# A minibinder against a bacterial DUF6922 domain-containing protein

The starting design, a helical minibinder of 94 residues, sat against a bacterial DUF6922 domain-containing protein mainly through its helices 3 and 4.

Target sequence: MSNRKVPLPELLRPLFWDTDFDHLRIPDHKQYIIERVLEYGDDEAVRWLWHTFGPSAIADVVRRSRAISPNTANLWALVLSIPREDIRCFSRHFRTTSKSF

Starting design: RRKLKEILKEIHERFLEAIASSSRKELEEIVEEMLKEFLEENEEDEEVVRIVWQFEKLLRLFIILYDPMGSPSVIVKILSKFYKRALEALEKLQ

Predicted complex (target, then binder):
């Protein structure tokens, strides 16, 4: 994999309303970018995410993130076949506002 | 809730039948029909609404990711798991 810093495509700009989008780079902001697309991404953003990082890298973020919602984590755990016990956001300290089914 | 269970069952069966056709447009139409039927129910229970919207999002993710996931049988397995969990959750609300 190249160590070259890659800017984000313009289709992602609406997802990063609260930061300096033009300075976001892969790999520097990889986890942040993945989290935002998982939570708010539309069809094209999700396709970009999958092709850019692949299912393994996405699964690593789903397991470890404290920033994605439990509903988002649940859906992506199903898609990526991640056991619920591996997902940090399902710990009892962060399972506060909705029941996961 | 009986009607919502029937809507979920019908959409689940139609989606499974359509997955073999590989038509992205047909799959999108099934999801849109499900949403329309659900909205006509005017369901107010927050947990029921959450289950239905998660089902819609899951179906849309499969439409988006159909080719990269490589196998209709994987999609069928995951959808069946979600469907079973959704029914169990709806039964607890009764």

Helix 3 ran from the target's Asn71 and terminal Phe101, across Leu75, Trp76 and Val79, to Val46 and Trp50. Helix 4 rested on target Leu78 and Phe101. The binder's Arg24 and Arg85 lay near like charges, target Arg47 and Arg84 respectively.

Every structure and binding effect described here was predicted by computation, not measured. Each mutant was built on the best design so far, called the parent, and compared with it. All changes were in the binder.

## Helix 3 and the flanking helix 4

Mutant 1 combined L61V, P68S and R85Q. Leu61 had packed against target Trp76 and Val79, Pro68 against Trp50, and Arg85 against Phe101. The mutant scored below the parent. Val61 and Ser68 kept those partners, while Gln85 left Phe101 and hydrogen-bonded to target Asn74. Relieving the charge repulsion may not have made up for a shorter side chain at 61 and lost packing at 85.

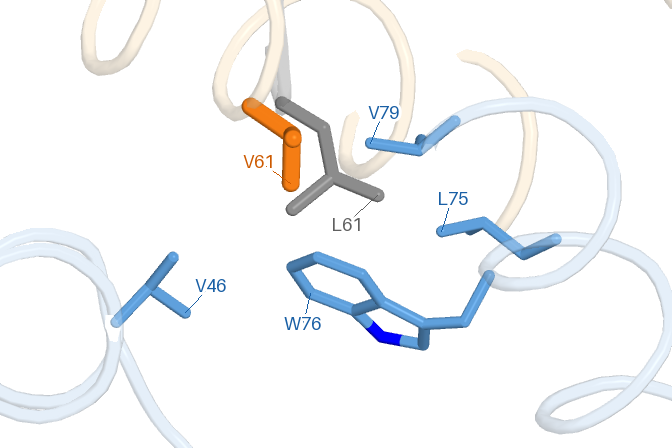
L61V beside target Val46, Leu75, Trp76 and Val79, with the old side chain gray, the new one orange and target residues blue. Only one of the repeated predictions is pictured each time, with dashes for its possible hydrogen bonds; some don't hold up in repeat predictions, and the text doesn't count them.

Mutant 2 paired I64Q with R85I. Ile64 had lain against target Asp43, Val46 and Arg47, and Arg85 against Phe101. Predicted affinity was far lower, and no reliable binding arrangement emerged. Glutamine may have been too polar to cover Val46, though the change at 85 could also have been responsible.

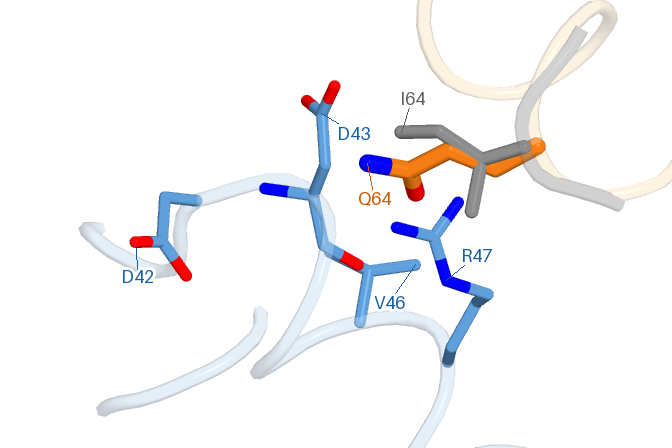
I64Q overlaid on the parent's pose, with target Asp42, Asp43, Val46 and Arg47.

Mutant 3 carried R50K, L61K and M69I. Arg50 had hydrogen-bonded to target Asn71 and touched Phe101, Leu61 had covered Trp76 and Val79, and Met69 had grazed Val79. The set was predicted to destabilize the complex severely. The binder could not be placed with confidence, plausibly because Lys61 brought a charge into a hydrophobic patch.

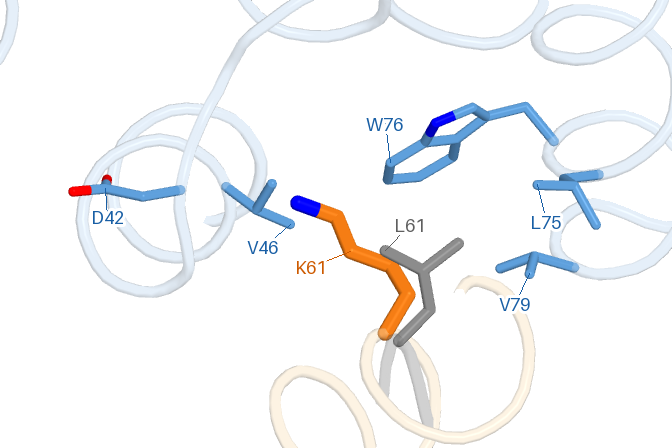
L61K overlaid on the parent's pose, near target Val46, Leu75, Trp76 and Val79.

In mutant 4, L61K came with I78R and A89G. Besides Leu61's patch, these involved Ile78's contact with target Leu78 and Ala89's faint one with Phe101. This mutant scored far below the parent, with no dependable pose. Burying charges is costly and glycine tends to weaken helices, so any of the changes could have contributed.

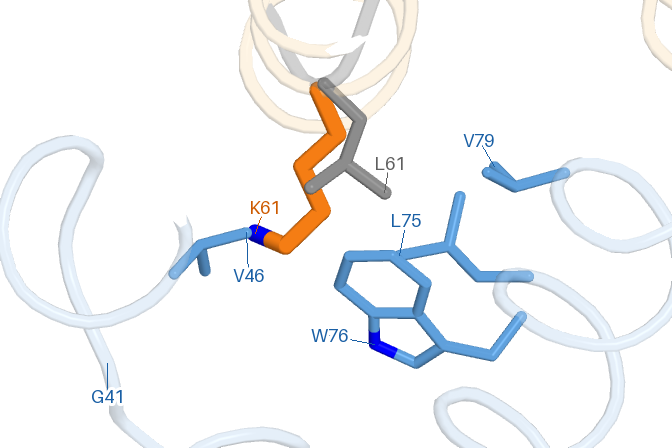
L61K with target Gly41, Val46, Leu75, Trp76 and Val79.

## The ends of helix 3

Mutant 5 introduced R50N, Q54S and K57R. Arg50 and Gln54 had both contacted target Asn71 and Phe101, while Gln54 and Lys57 had touched Leu75. The changes were predicted to diminish binding. Arg57 gained a hydrogen bond to the backbone of target Leu38, but Asn50 only brushed Phe101, and Ser54 kept Phe101 alone. Losing the hold on Asn71 probably outweighed the new bond.

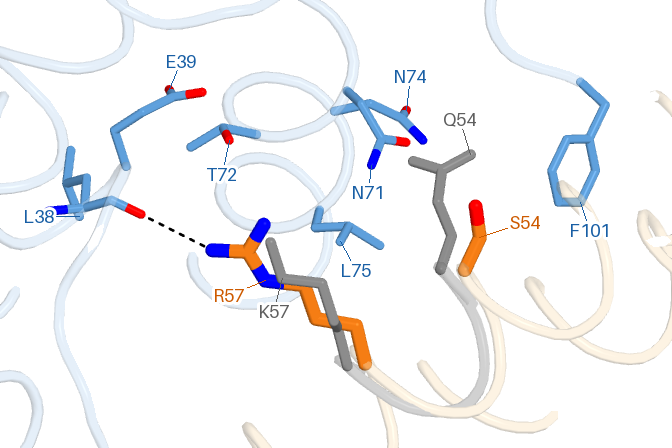
Q54S and K57R with target Leu38, Asn71, Leu75 and Phe101.

Mutant 6 brought together E47T, I64E and R85E. Glu47 had no steady partner, Ile64 had packed on target Asp43, Val46 and Arg47, and Arg85 on Phe101. The combination was predicted to be highly damaging, and the docking became uncertain. The new glutamates might have complemented target Arg47 and Arg84, but Glu64 would also have faced acidic Asp43 and nonpolar Val46.

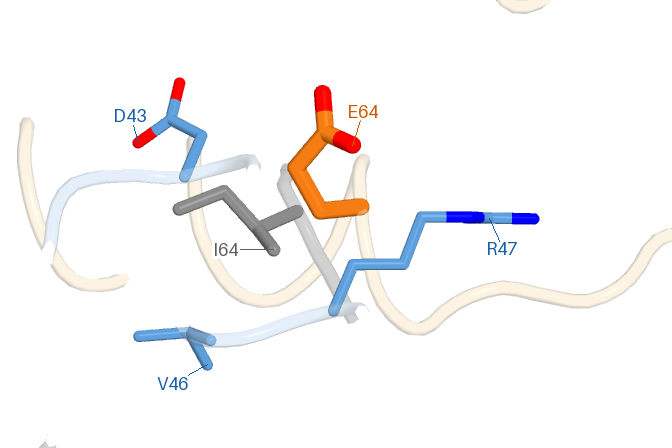
I64E beside target Asp43, Val46 and Arg47.

## The patch around target Leu75, Leu78 and Val79

Mutant 7 had just L61V and R85Q, altering the contacts with target Trp76 and Val79 and with Phe101. Predicted affinity was much lower than the parent's, and no trustworthy pose was found. Mutant 1 differed only by also having P68S and had fared less badly, suggesting that Ser68 helped in that background.

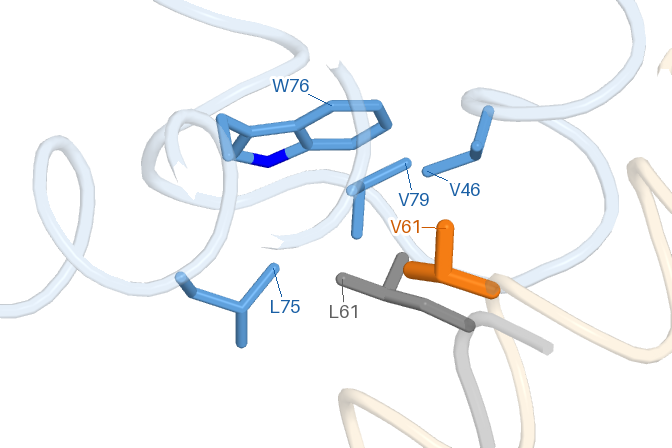
L61V against target Val46, Leu75, Trp76 and Val79.

Mutant 8 combined L61I and F62Y, at Leu61's patch on target Trp76 and Val79 and at Phe62's slight contact with Val79. It scored far below the parent, and its placement was unreliable. Isoleucine branches closer to the backbone than leucine and may have fitted poorly, or the tyrosine hydroxyl may have been hard to accommodate.

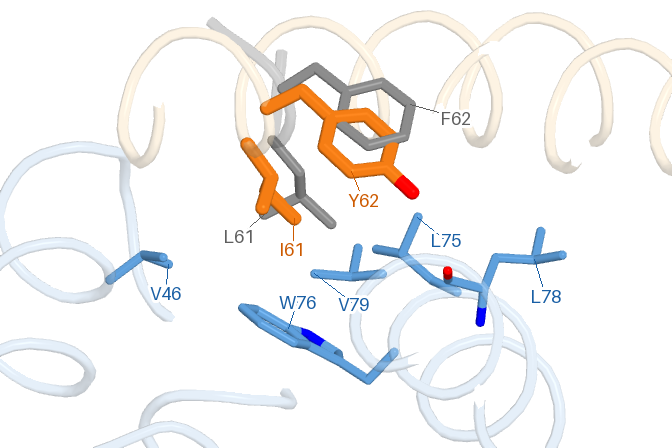
L61I and F62Y near target Leu75, Trp76, Leu78 and Val79.

Mutant 9 made L58F and I78L. Leu58 had only skimmed target Leu75 and Val79, and Ile78 had packed on Leu78. The pair was predicted to destabilize the complex greatly, leaving no convincing bound structure. Both positions stayed hydrophobic, so shape was the likelier problem, perhaps crowding by the phenyl ring.

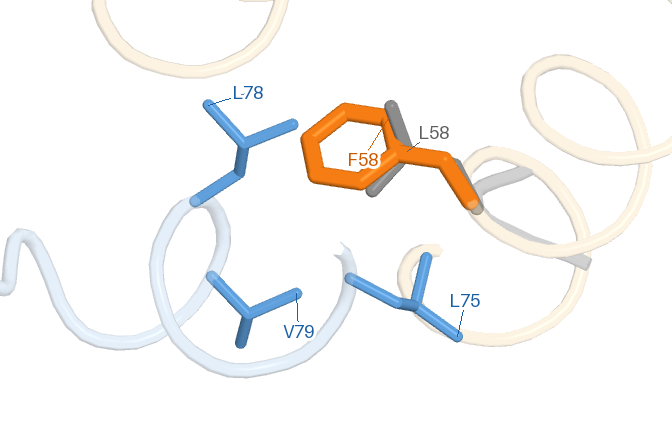
L58F facing target Leu75, Leu78 and Val79.

Mutant 10 carried L61A, F62M and M69F. All the original side chains had reached target Val79, the latter two only lightly, and Leu61 had also met Trp76. These changes were predicted to diminish binding sharply. The model settled on no credible pose, possibly because alanine left a gap that the other replacements could not fill.

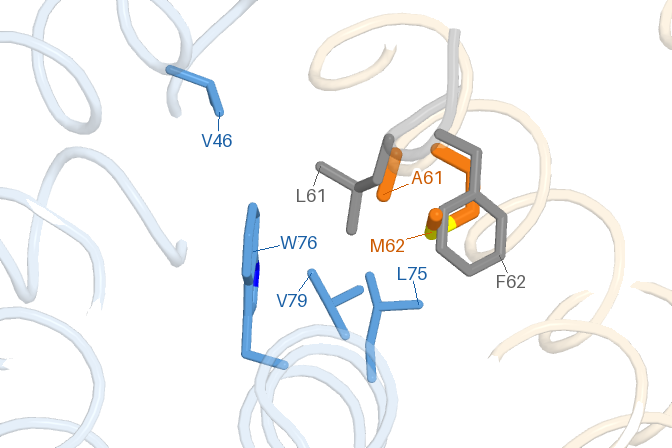
L61A and F62M with target Val46, Leu75, Trp76 and Val79.

Mutant 11 altered helix 4 with I78V and F82M. Both residues had rested on target Leu78, and Phe82 also on Phe101. Predicted affinity was lower. Val78 kept its contact, but Met82 hardly reached Leu78 and lost Phe101, while Gln54 slipped off target Asn71. Smaller side chains and the loss of aromatic packing probably loosened this edge.

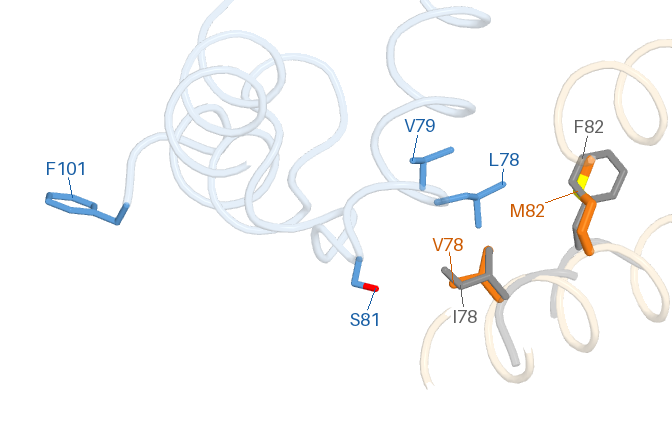
I78V and F82M near target Leu78, Val79, Ser81 and Phe101.

## The rims at target Asn71 and Trp50

Mutant 12 combined R50N, Q54H and I64V. Arg50 had hydrogen-bonded to target Asn71, Gln54 had packed on Asn71, Leu75 and Phe101, and Ile64 on Asp43, Val46 and Arg47. It scored far above the parent and replaced it, carrying all three changes forward. His54 kept the glutamine's partners and added hydrogen bonds to target Asn74 and the Asn71 backbone. Asn50 bonded to Asn71, and Val64 gave up Val46, while its backbone bonded to Arg47. Binder Glu47 now engaged target Ser100 and Phe101, though Leu61 lost Val79 and Phe82 lost Leu78. A histidine ring can both pack and hydrogen-bond, which may explain the gain, but no change was tested alone.

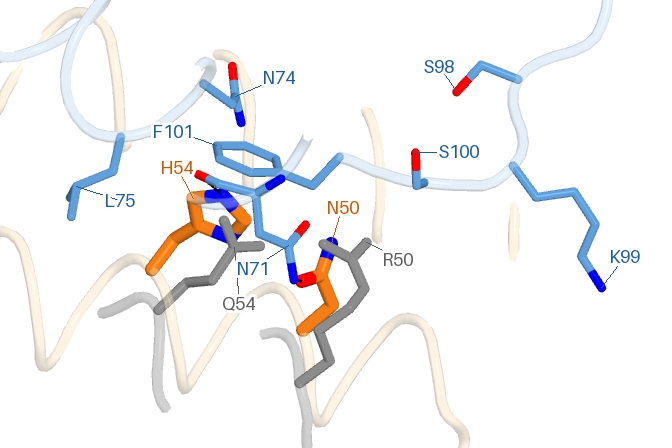
Q54H and R50N with target Asn71, Asn74, Leu75, Ser100 and Phe101.

Mutant 13 introduced E47F and L65A. Glu47 had touched target Ser100 and hydrogen-bonded to the Phe101 backbone, and Leu65 had covered Val46, Trp50 and Trp76. The pair was predicted to be severely damaging, with the binder's position left unresolved. Phenylalanine could not make that hydrogen bond, and alanine probably left the hydrophobic patch underfilled.

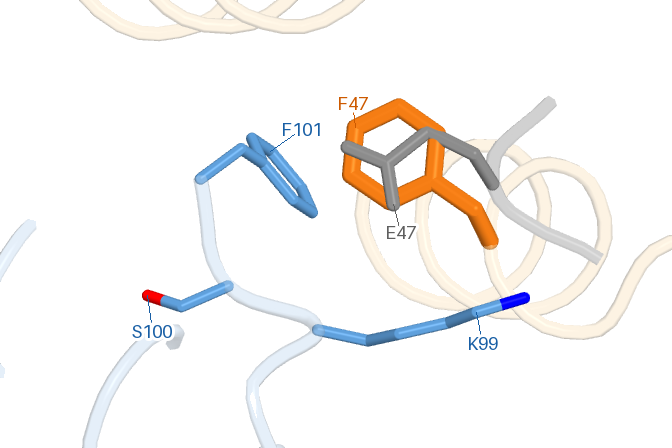
E47F beside target Lys99, Ser100 and Phe101.

Mutant 14 paired H12Y with P68S. His12, in helix 1, had no lasting target contact, and Pro68 had leaned on target Trp50 and His51. The pair was predicted to boost binding, and this became the parent. Ser68 stayed on Trp50 and hydrogen-bonded to His51, although Leu65 lost Trp76 and Met69 lost Trp50. Tyr12 remained off the interface. The serine hydroxyl was the likelier contributor, consistent with mutants 1 and 7, but an indirect effect of Tyr12 could not be excluded.

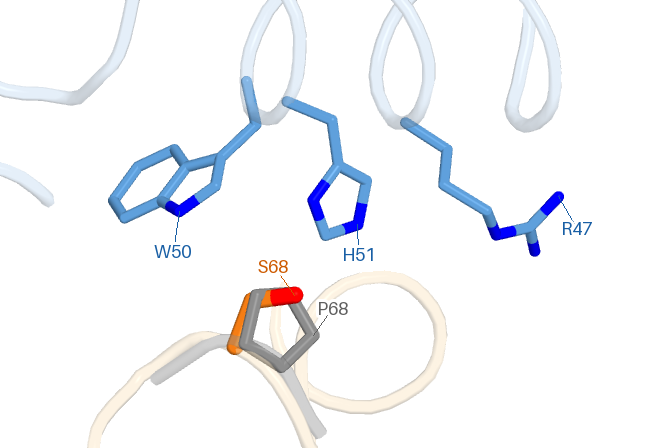
P68S with target Arg47, Trp50 and His51.

## The middle of helix 3 and outlying positions

Mutant 15 made L27M and L58M. Leu27, in helix 2, had no regular target partner, and Leu58 had packed on target Leu75. Predicted affinity was far lower. Met58 extended its reach to Leu78 and Val79, while Glu47 lost its bond to the Phe101 backbone. The contacts did not readily explain so large a drop.

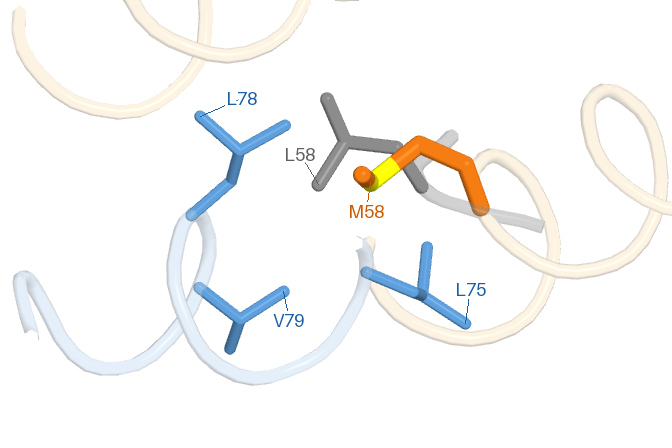
L58M against target Leu75, Leu78 and Val79.

Mutant 16 carried L58M, L61V and R85Q. Leu58 had touched target Leu75, and Leu61 had touched Val46, Leu75 and Trp76. Arg85 had packed on Phe101 and by now also bonded to Asn74. The mutant scored far below the parent. The binder shifted, with Met58 adding Val79, Val61 lying on Trp76 and Val79, and Gln85 keeping only Asn74. Lys57 gained bonds to the backbone of target Leu38 and Glu39, but Asn50 lost its bond to Asn71, Glu47 its bond to Phe101, and Ile51 its packing there. Repacking the middle apparently pulled this rim away.

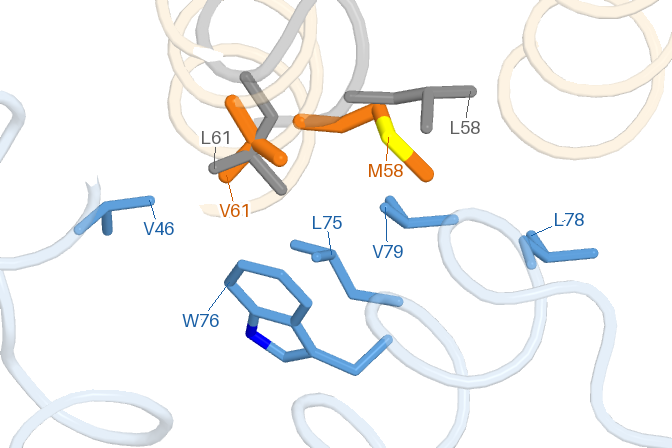
L61V and L58M with target Val46, Leu75, Trp76 and Val79.

Mutant 17 made R1P and G70T, at loop positions with no persistent target contact. The changes were predicted to be tolerated, scoring about level with the parent, and were not kept. Neither new residue engaged the target, which probably explained the neutral result, although Ser68 lost its packing on target Trp50.

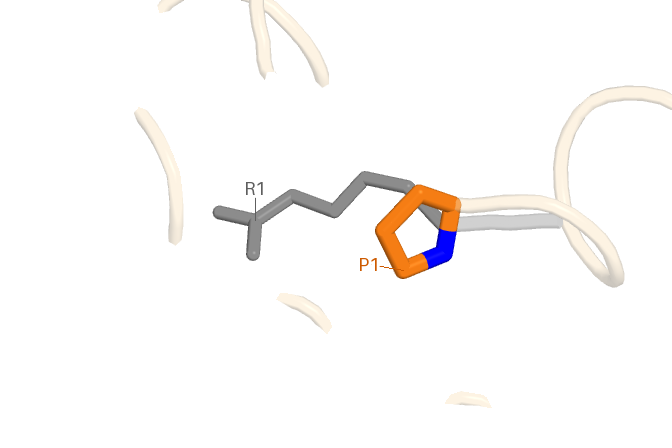
R1P, with no target residue close enough to be drawn.

## What the predictions favored at this interface

The best design was mutant 14, carrying H12Y, R50N, Q54H, I64V and P68S. It scored far above the starting design, and its interface was predicted with confidence.

Final design: RRKLKEILKEIYERFLEAIASSSRKELEEIVEEMLKEFLEENEEDEEVVNIVWHFEKLLRLFIVLYDSMGSPSVIVKILSKFYKRALEALEKLQ

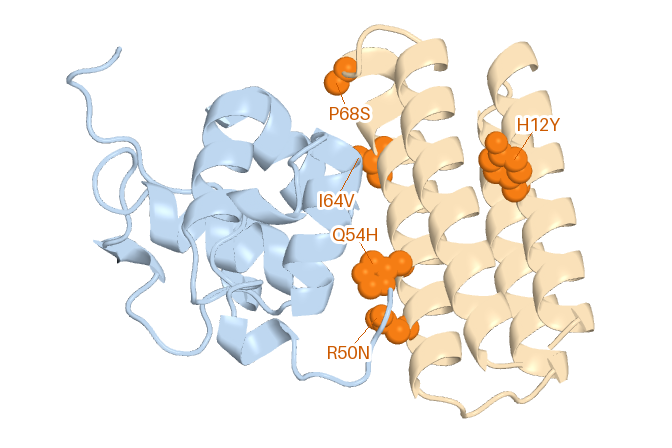
The final complex, with the target pale blue, the binder pale orange and side chains differing from the start as orange spheres.

The predictions favored a hydrophobic center with leucines at binder positions 58, 61 and 65, covering target Leu75, Val46, Trp76 and Trp50. Small, nonpolar Val64 sat alongside. Binder Ile78 covered target Leu78 and Val79, while Ile51, Phe82 and Arg85 gathered around Phe101.

At the rims, they favored side chains able to hydrogen-bond: Glu47 to the backbone of the target's tail, Asn50 to Asn71, His54 to Asn71 and Asn74, and Ser68 to His51. Arg85 also bonded to Asn74, and no mutant replacing it scored higher, despite the nearby target Arg84.

Since changes always came in groups, the cautions were inferences. The predictions argued against charged, shorter or β-branched residues at 61, phenylalanine or methionine at 58, glutamine or glutamate at 64, and smaller side chains at 54, 65 or 82. They also disfavored new contacts gained at the expense of the hold on target Asn71 and Phe101.